The binder, an antibody Fv, covers a surface of a Ferrimonas polyhydroxyalkanoic acid system protein where a hydrophobic stretch, partly helical, lies beside strands bearing basic side chains. All structures and binding outcomes described here come from computational prediction, and none has been measured experimentally.

Target sequence: MTSIHIQRNHQMGHQGIRDLSERVASELAHRYQIRWRWQGNELRFKRAGASGLLLPETELITVQMKLGLVLMPMAKVIEIEIESQLDALLARQQV

Starting Fv: VH: EVKLEESGGGLVQPGGSLKLSCAASGFTGGLVYMSWVRQTPDKRLELVAATYYYYDYEYYPDSVKGRFTISRDRAKNTLYLQMSSLKSEDTAMYYCTRIVSSFNELGTYWGQGTLVTVSA VL: DIVMTQSQKFMSTSVGDRVTVTCKASQNIGFEVAWYQQKPGQSPKGLIYSADDRESGVPDRFIGSGSGTDFTLTISNVQSGDLAEYFCQQDLSPNQTFGAGTKLELK

Folding the sequences together gives this model.
């Protein structure tokens, strides 16, 4: 089983980080055909060969993913891409 | 369109060897997982070997590890299964399979199968 | 290894009915389940991947569902062409494993 776990600190507040989570999910959905929805405070997402969640918290955001068989060889590439997207969006929002 | 055609099956005695081939057409880019799956006379399906088109990775279940070897020839678009030390329980229909992933969909492909019979 | 259990070997149905085939995994596999249809004398054919996504060309009366350990394939408005054997399969790891199959028959 291949899984990805990414955490970052932030100072955007709860609504701010929820809004960021939607922007991350929307960008990924547009580029990678990911379906997503909120389930309580978890933004859950899915596509062929991968699934996961974004968990926005007051000072922390967590991304967790499980990769299926076909995407398993791409795990590092996918992790770097998600980290880059998340870091870029966090940097633009934290002044 | 991807088509898969197995060949090389037949009747072989216990302890014998056989090499299966799977010719594929319609190879395109993307992530491609390739495997051999057998269906025994009781209709159960089991994986016997797997690899990736672009990566040197091989998987074998314990039931065949050390006896079966998967390989591929990209220039010929062909997947192989070298079987040795064959046993009666290896009698099955052998399918080559392919799982192809693009950004937004996943497709699975199975050949028609080639029969391997191991009996004295 | 991950064991995939299909507890029903046979299911009887009639054309137009709704039938549900079940599959249980021995551990949490998320959404990494595929479903295959095999008609007599044919090779298996992919129906569902990622628990609930249909492959291209699969009619929308084939509905996959579930996550974690419990998965179902529901066939609504059963057609005579749907009388086949159905296999679930986990694809979380390269060591793919299959359920033993469920054969759908006419009453």
């Amino acid at each position: 089983m291949t899984s990805i776990h990414i955490q970052r600190n932030h100072q955007m507040g709860h609504q701010g980080i929820r809004d960021l989570s939607e922007r991350v999910a929307s960008e990924l959905a547009h580029r990678y055909q990911i379906r997503w929805r909120w389930q309580g405070n978890e933004l859950r997402f899915k596509r062929a060969g991968a699934s996961g969640l974004l968990l926005p918290e007051t000072e922390l955001i967590t991304v967790q993913m499980k990769l299926g068989l076909v995407l398993m060889p791409m795990a590092k590439v996918i992790e770097i891409e998600i980290e880059s997207q998340l870091d870029a969006l966090l940097a633009r929002q934290q002044v | 369109e991807v088509k898969l055609e197995e060949s090389g099956g037949g009747l072989v005695q216990p302890g014998g060897s056989l090499k299966l081939s799977c010719a594929a057409s319609g190879f395109t880019g993307g992530l491609v997982y390739m495997s051999w799956v057998r269906q025994t006379p009781d209709k159960r399906l089991e994986l016997v070997a797997a690899t990736y088109y672009y990566y040197d990775y091989e998987y074998y279940p314990d039931s065949v590890k050390g006896r079966f070897t998967i390989s591929r020839d990209r220039a010929k678009n062909t997947l192989y299964l070298q079987m040795s030390s064959l046993k009666s329980e290896d009698t099955a229909m052998y399918y080559c399979t392919r799982i192809v992933s693009s950004f937004n969909e996943l497709g699975t492909y199975w050949g028609q199968g080639t029969l391997v019979t191991v009996s004295a | 290894d991950i064991v995939m259990t299909q507890s029903q070997k046979f299911m009887s149905t009639s054309v137009g009915d709704r039938v549900t085939v079940t599959c249980k995994a021995s551990q949490n596999i998320g959404f990494e389940v595929a479903w295959y249809q095999q008609k007599p004398g044919q090779s298996p054919k992919g129906l569902i991947y990622s628990a609930d996504d249909r492959e291209s060309g699969v009619p929308d009366r084939f509905i996959g569902s579930g996550s974690g350990t419990d998965f179902t394939l529901t066939i609504s408005n059963v057609q005579s062409g749907d009388l086949a054997e159905y296999f679930c399969q986990q694809d979380l790891s390269p060591n793919q494993t299959f359920g033993a199959g469920t054969k759908l028959e006419l009453k």

Numbering is sequential along each chain. At the start, the heavy chain covers much of the target's hydrophobic stretch, from Leu69 to Met74, and shares Leu69 with light-chain CDR3. Light-chain CDR1 and CDR2 face target Arg35, Lys46 and Ser51. Each variant is built on and compared with the parent, the best design up to that point.

## Variant 1

With light-chain D91R, the modelled interface improves greatly. Like the aspartate, this CDR3 arginine packs on target Leu69 and makes a backbone-to-backbone hydrogen bond with it. Heavy-chain Tyr52 and Tyr57 now reach target Met72, and light-chain Glu32 reaches Gly49, while heavy-chain Ser101 loses its packing on Val70. Arginine gains no salt bridge to the target, so the benefit may be an indirect adjustment of the fit. This variant becomes the parent.

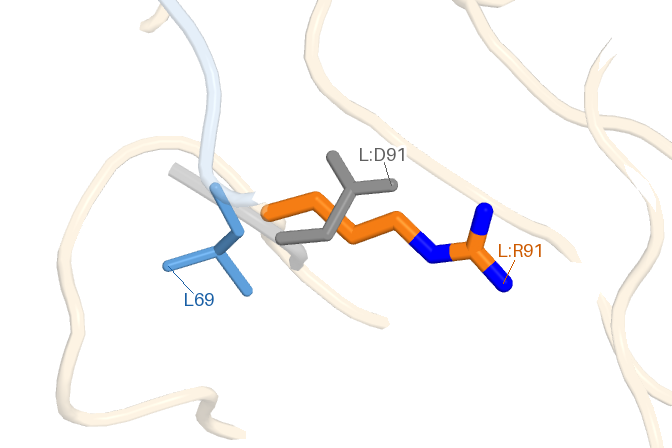
Light-chain D91R beside target Leu69, with the old side chain in gray, the new one in orange and target residues in blue. In every panel, a dashed line is a polar contact in that particular model; only those that persist from model to model count as bonds in the text.

## Variant 2

Heavy-chain N104V with light-chain E32P comes out far behind in the prediction. In the parent, Asn104 packs on target Gln33 and hydrogen-bonds to its backbone, while Glu32 lies against target Gly49 and Gly68. Valine has no hydrogen-bonding side chain and proline constrains a loop, but the new complex cannot be placed reliably, leaving the cause open.

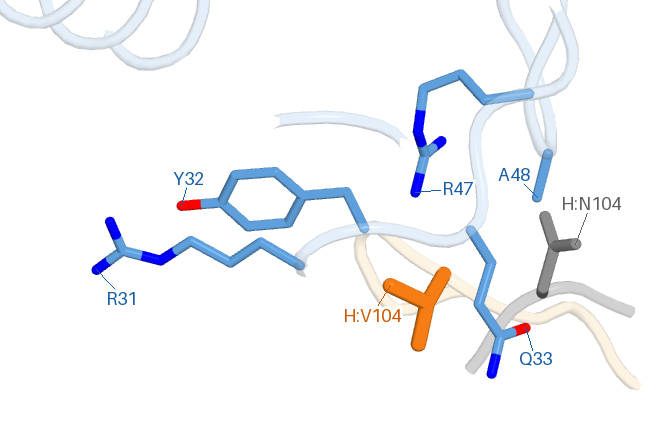
Heavy-chain N104V with target Arg31, Tyr32, Gln33, Arg47 and Ala48.

## Variant 3

Heavy-chain Y57I is computed to be unfavorable. The CDR2 tyrosine rests on target Met72, whereas the shorter isoleucine makes no consistent contact. Heavy-chain Tyr52 also loses Met72, so the cost may come from both rings leaving the methionine. The parent is retained.

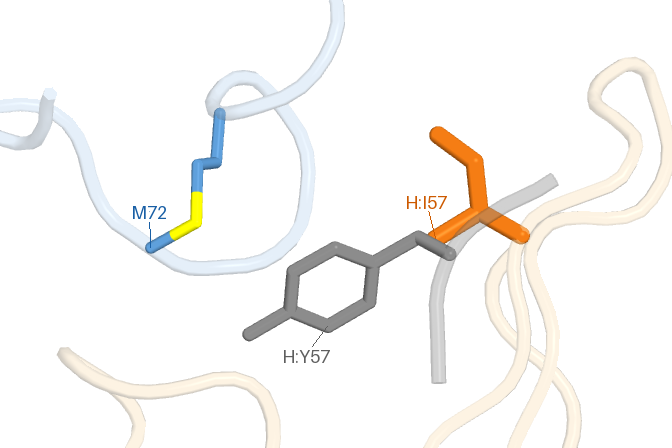
Heavy-chain Y57I near target Met72.

## Variant 4

When light-chain G30R and P94K are combined, the modelled interface deteriorates sharply. Gly30 only grazes target Lys66, but arginine packs against it, bringing positive charges together. Lys94 gives up the proline's contact with target Met72, which heavy-chain Tyr52 and Tyr57 also lose, and light-chain Glu32 leaves Gly68. Repulsion and lost hydrophobic cover are both plausible causes.

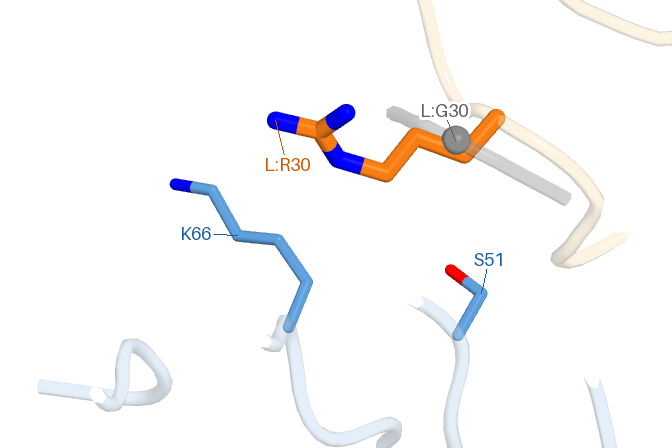
Light-chain G30R with target Ser51 and Lys66.

## Variant 5

Light-chain D53K falls behind the parent in the prediction. The CDR2 aspartate forms salt bridges with target Arg35 and Lys46. Lysine forfeits them and puts its own positive charge near Arg35, suggesting that this basic patch prefers an acidic partner.

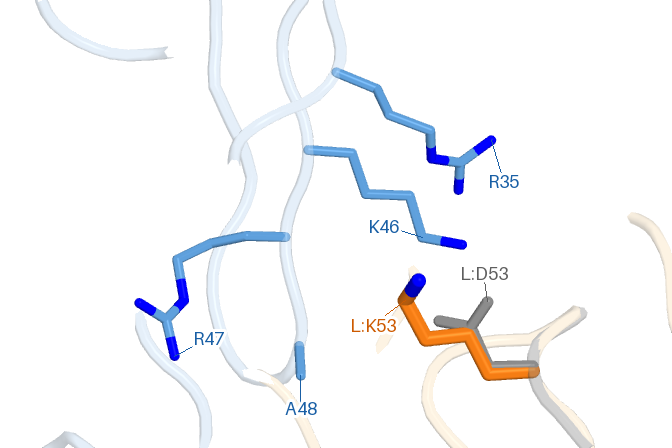
Light-chain D53K with target Arg35, Lys46, Arg47 and Ala48.

## Variant 6

Heavy-chain F103L leaves predicted binding essentially unchanged. Leucine loses the ring's packing on target Gln33 but preserves the backbone hydrogen bond to target Arg47. The ring at this CDR3 position appears to contribute little, and the parent stays.

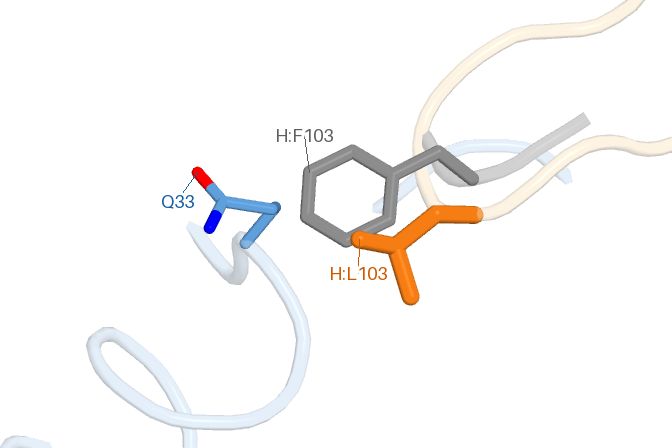
Heavy-chain F103L near target Gln33.

## Variant 7

Heavy-chain Y52E together with light-chain F31L is computed to be unfavorable. Tyr52 hydrogen-bonds to the backbone of target Leu69 and packs on Leu69, Met72 and Pro73, of which glutamate keeps only Pro73. Light-chain Leu31 still touches target Lys46 and Ser51. Elsewhere, heavy-chain Leu31 and Tyr57 lose Met74 and Met72, respectively, and light-chain Glu32 loses Gly49. Trading a ring for a charge on a hydrophobic surface is the likelier cause, although it is not tested alone.

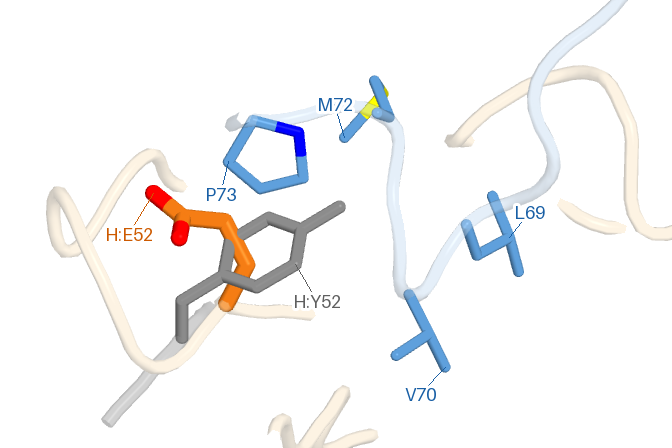
Heavy-chain Y52E with target Leu69, Val70, Met72 and Pro73.

## Variant 8

The heavy-chain pair Y57F and I99N is computed to be strongly unfavorable. In the parent, Tyr57 contacts target Met72 and CDR3 Ile99 contacts target Val70. Phenylalanine preserves a ring, whereas asparagine puts a polar amide in a hydrophobic position. That makes I99N the more suspect mutation, but the model finds no dependable binding arrangement in which to check this.

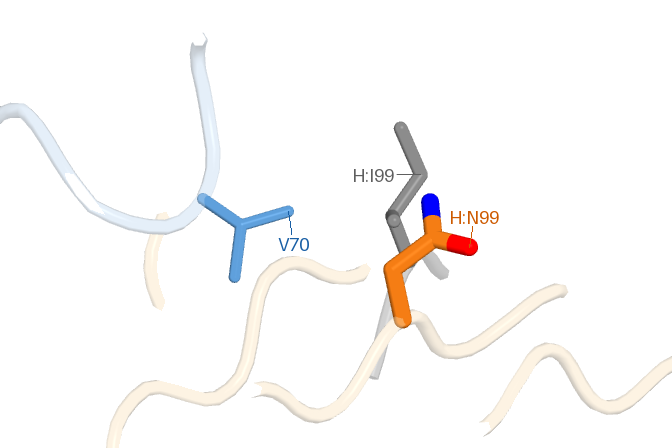
Heavy-chain I99N near target Val70.

## Variant 9

Light-chain I29N with F31Y comes out ahead in the prediction. Neither residue at CDR1 position 29 touches the target consistently, and Tyr31 packs on target Lys46 and Ser51 just as phenylalanine does. A hydroxyl may suit these polar neighbors, or Asn29 may alter the loop, but the contacts do not explain the gain. Both mutations pass into the new parent.

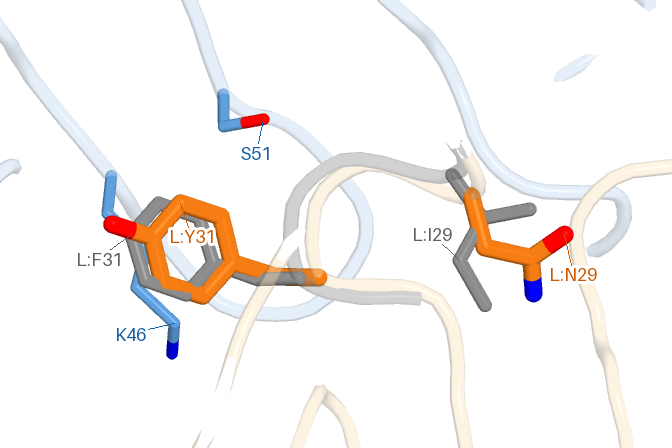
Light-chain F31Y and I29N with target Lys46 and Ser51.

## Variant 10

Heavy-chain F103G plus light-chain P94F is computed to be about neutral. Gly103 lacks the packing on target Gln33 but makes a backbone hydrogen bond to Arg47, and Phe94 takes over the proline's contact with target Met72. Heavy-chain Tyr57 shifts from Met72 to Pro73, and heavy-chain Asn104 gains a hydrogen bond to the Ala48 backbone. The ring at 103 again seems dispensable, though the mutations could offset each other. Neither is kept.

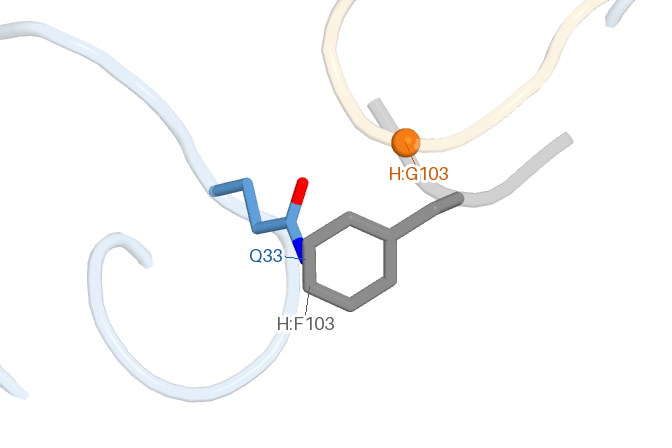
Heavy-chain F103G near target Gln33.

## Variant 11

Light-chain R91I makes the modelled interface deteriorate markedly. Isoleucine retains the backbone hydrogen bond with target Leu69 but no longer packs on it, and light-chain Ser50 loses a hydrogen bond to the Gly49 backbone. New contacts, from heavy-chain Ser101 to Val70 and between the light-chain Leu92 and target Leu69 backbones, do not compensate. Since aspartate also trails arginine despite packing on Leu69, the long arginine side chain may matter chiefly for how the loops sit.

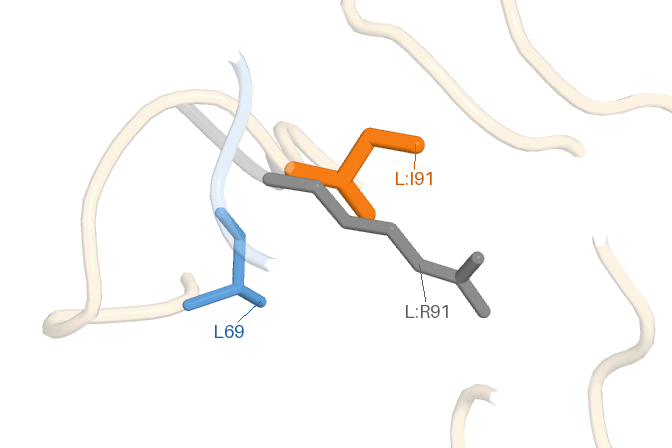
Light-chain R91I beside target Leu69.

## Variant 12

Light-chain Y31W and L92I together come out behind in the prediction. Trp31 keeps the contacts with target Lys46 and Ser51, and Ile92 keeps the one with target Met1. However, light-chain Glu32 loses its hydrogen bond to the target Ala50 backbone. The larger ring or the earlier branching of isoleucine may disturb the local fit.

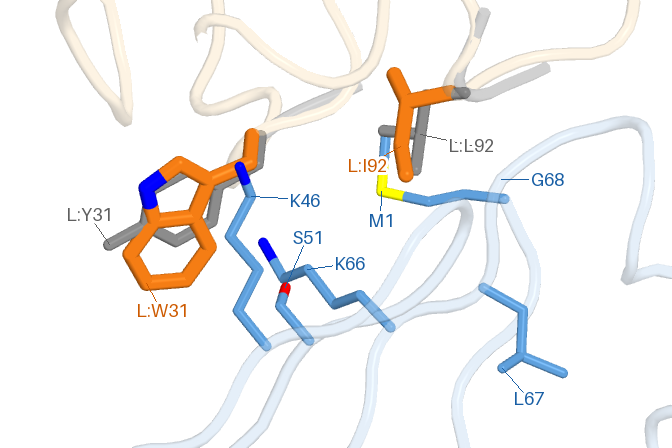
Light-chain L92I and Y31W with target Met1, Lys46, Ser51, Lys66, Leu67 and Gly68.

## Variant 13

Heavy-chain Y57I, now made on the parent from variant 9, produces no clear predicted change and is not kept. Isoleucine again loses the tyrosine's contact with target Met72. Unlike in variant 3, heavy-chain Tyr52 loses no contact, which may explain why the same mutation is tolerated here.

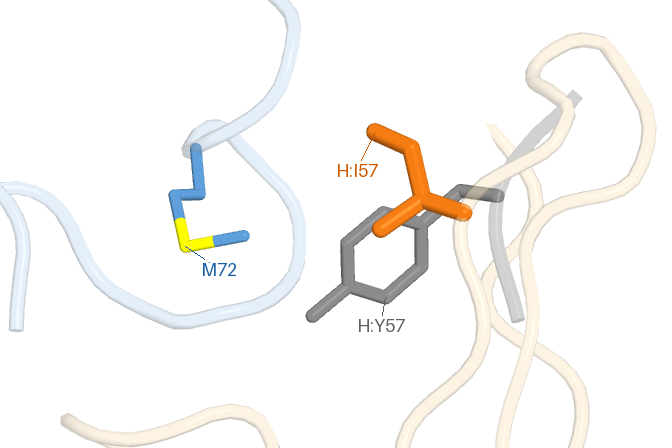
Heavy-chain Y57I near target Met72.

## Variant 14

With heavy-chain S101L and light-chain Q96G, the modelled interface improves. Ser101 only brushes target Arg47, Val70 and Leu71, whereas leucine packs against Val70 and Leu71. Gly96 gives up the glutamine's contact with target Leu69, and light-chain Arg91 also stops packing there. Better hydrophobic cover from heavy-chain CDR3 plausibly outweighs these losses, although the mutations are not tested separately. This variant becomes the parent.

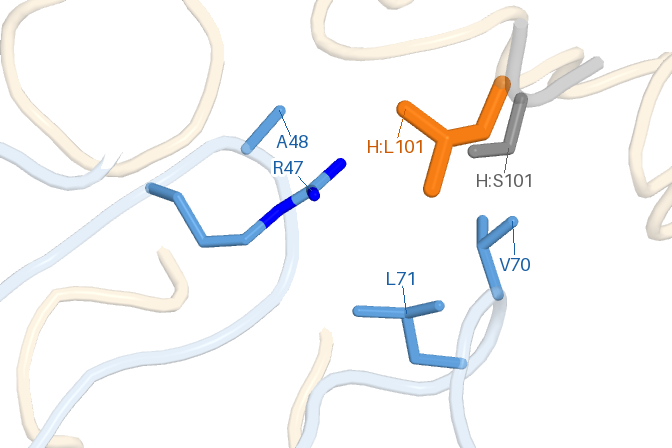
Heavy-chain S101L with target Arg47, Ala48, Val70 and Leu71.

## Variant 15

Heavy-chain L31I comes out level with the parent in the prediction. The CDR1 isoleucine keeps target Met74 and adds Val70, while heavy-chain Tyr52 loses its packing on Leu69. Either aliphatic side chain seems to suit this position, and leucine is retained.

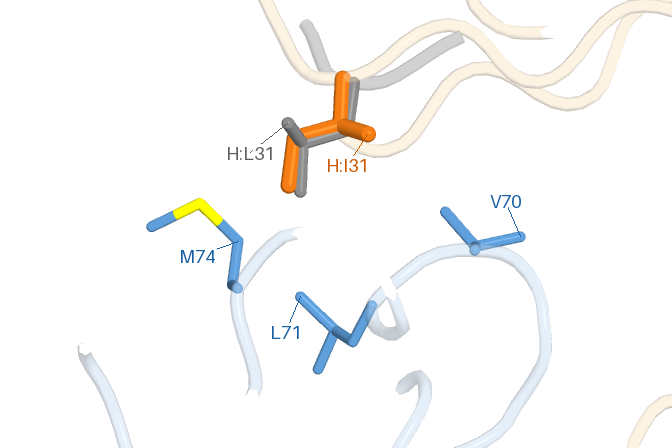
Heavy-chain L31I with target Val70, Leu71 and Met74.

## Variant 16

Heavy-chain Y33M and Y55F together have little predicted effect. Met33 keeps target Leu69 but loses Val70, Phe55 packs on target Pro73 as tyrosine does, and light-chain Pro94 gains a contact with Leu69. Nonpolar contact appears to matter more here than either hydroxyl. The parent is unchanged.

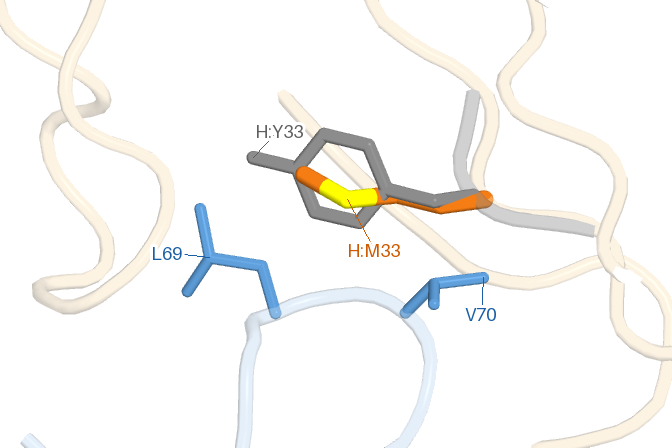
Heavy-chain Y33M with target Leu69 and Val70.

## Variant 17

Heavy-chain Y52I with light-chain R91N is computed to be unfavorable and is not kept. Ile52 touches only target Pro73, losing the hydrogen bond to Leu69 and the packing on Leu69 and Met72. Asn91 preserves the backbone hydrogen bond with Leu69 and packs on it. Heavy-chain Leu31 moves from Met74 to Val70, and light-chain Glu32 loses Gly49. The losses resemble those in variant 7, suggesting that hydrophobicity alone cannot replace Tyr52, though removing Arg91 may also contribute.

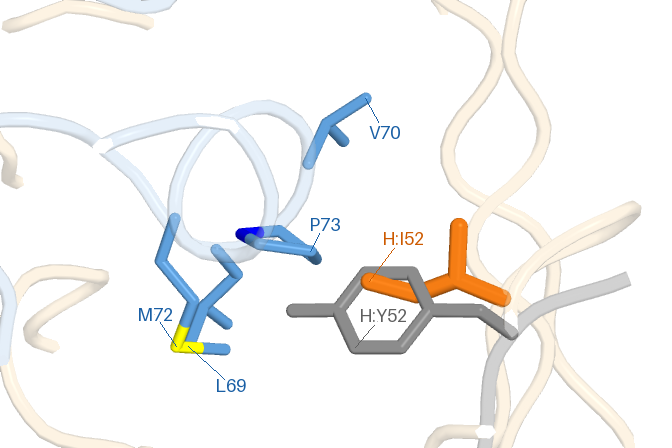
Heavy-chain Y52I with target Leu69, Val70, Met72 and Pro73.

## Final design

Variant 14 is the best design overall, carrying heavy-chain S101L and light-chain I29N, F31Y, D91R and Q96G. It comes out far ahead of the starting Fv in the prediction, and its interface is modelled with confidence.

Final Fv: VH: EVKLEESGGGLVQPGGSLKLSCAASGFTGGLVYMSWVRQTPDKRLELVAATYYYYDYEYYPDSVKGRFTISRDRAKNTLYLQMSSLKSEDTAMYYCTRIVLSFNELGTYWGQGTLVTVSA VL: DIVMTQSQKFMSTSVGDRVTVTCKASQNNGYEVAWYQQKPGQSPKGLIYSADDRESGVPDRFIGSGSGTDFTLTISNVQSGDLAEYFCQQRLSPNGTFGAGTKLELK

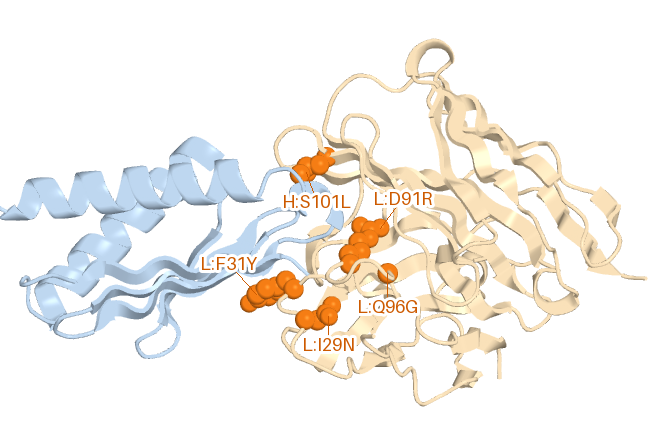
The final complex, with the target in pale blue, the binder in pale orange and side chains that differ from the start as orange spheres.

## What the target wants

The predictions favor broad nonpolar cover of target Leu69 to Met74. Heavy-chain Tyr52 appears central, combining ring packing with a hydrogen bond to the Leu69 backbone. Heavy-chain Ile99 and Leu101 supply aliphatic cover for Val70, with Leu101 also reaching Leu71. Heavy-chain positions 31, 33 and 55 accept the other hydrophobic residues tried, position 103 needs no ring, and the value of Tyr57 depends on the parent.

In the light chain, the predictions favor arginine at 91, whose backbone pairs with target Leu69, although the side chain's role remains unclear. They also favor an acid at 53, which joins Asp52 in bridging to target Lys46. Tyrosine at light-chain 31, alongside Asn29, suits the surface at Lys46 and Ser51, and the final model has light-chain Glu32 and heavy-chain Asn104 hydrogen-bonding to the target backbone.

The clearest changes to avoid are a positive charge facing target Arg35 and a return to aspartate or a switch to isoleucine at light-chain 91. On the weaker evidence of paired mutations, the predictions also disfavor a positive charge beside target Lys66, polar or charged replacements over the hydrophobic stretch, and loss of the side chains that bond to the target backbone.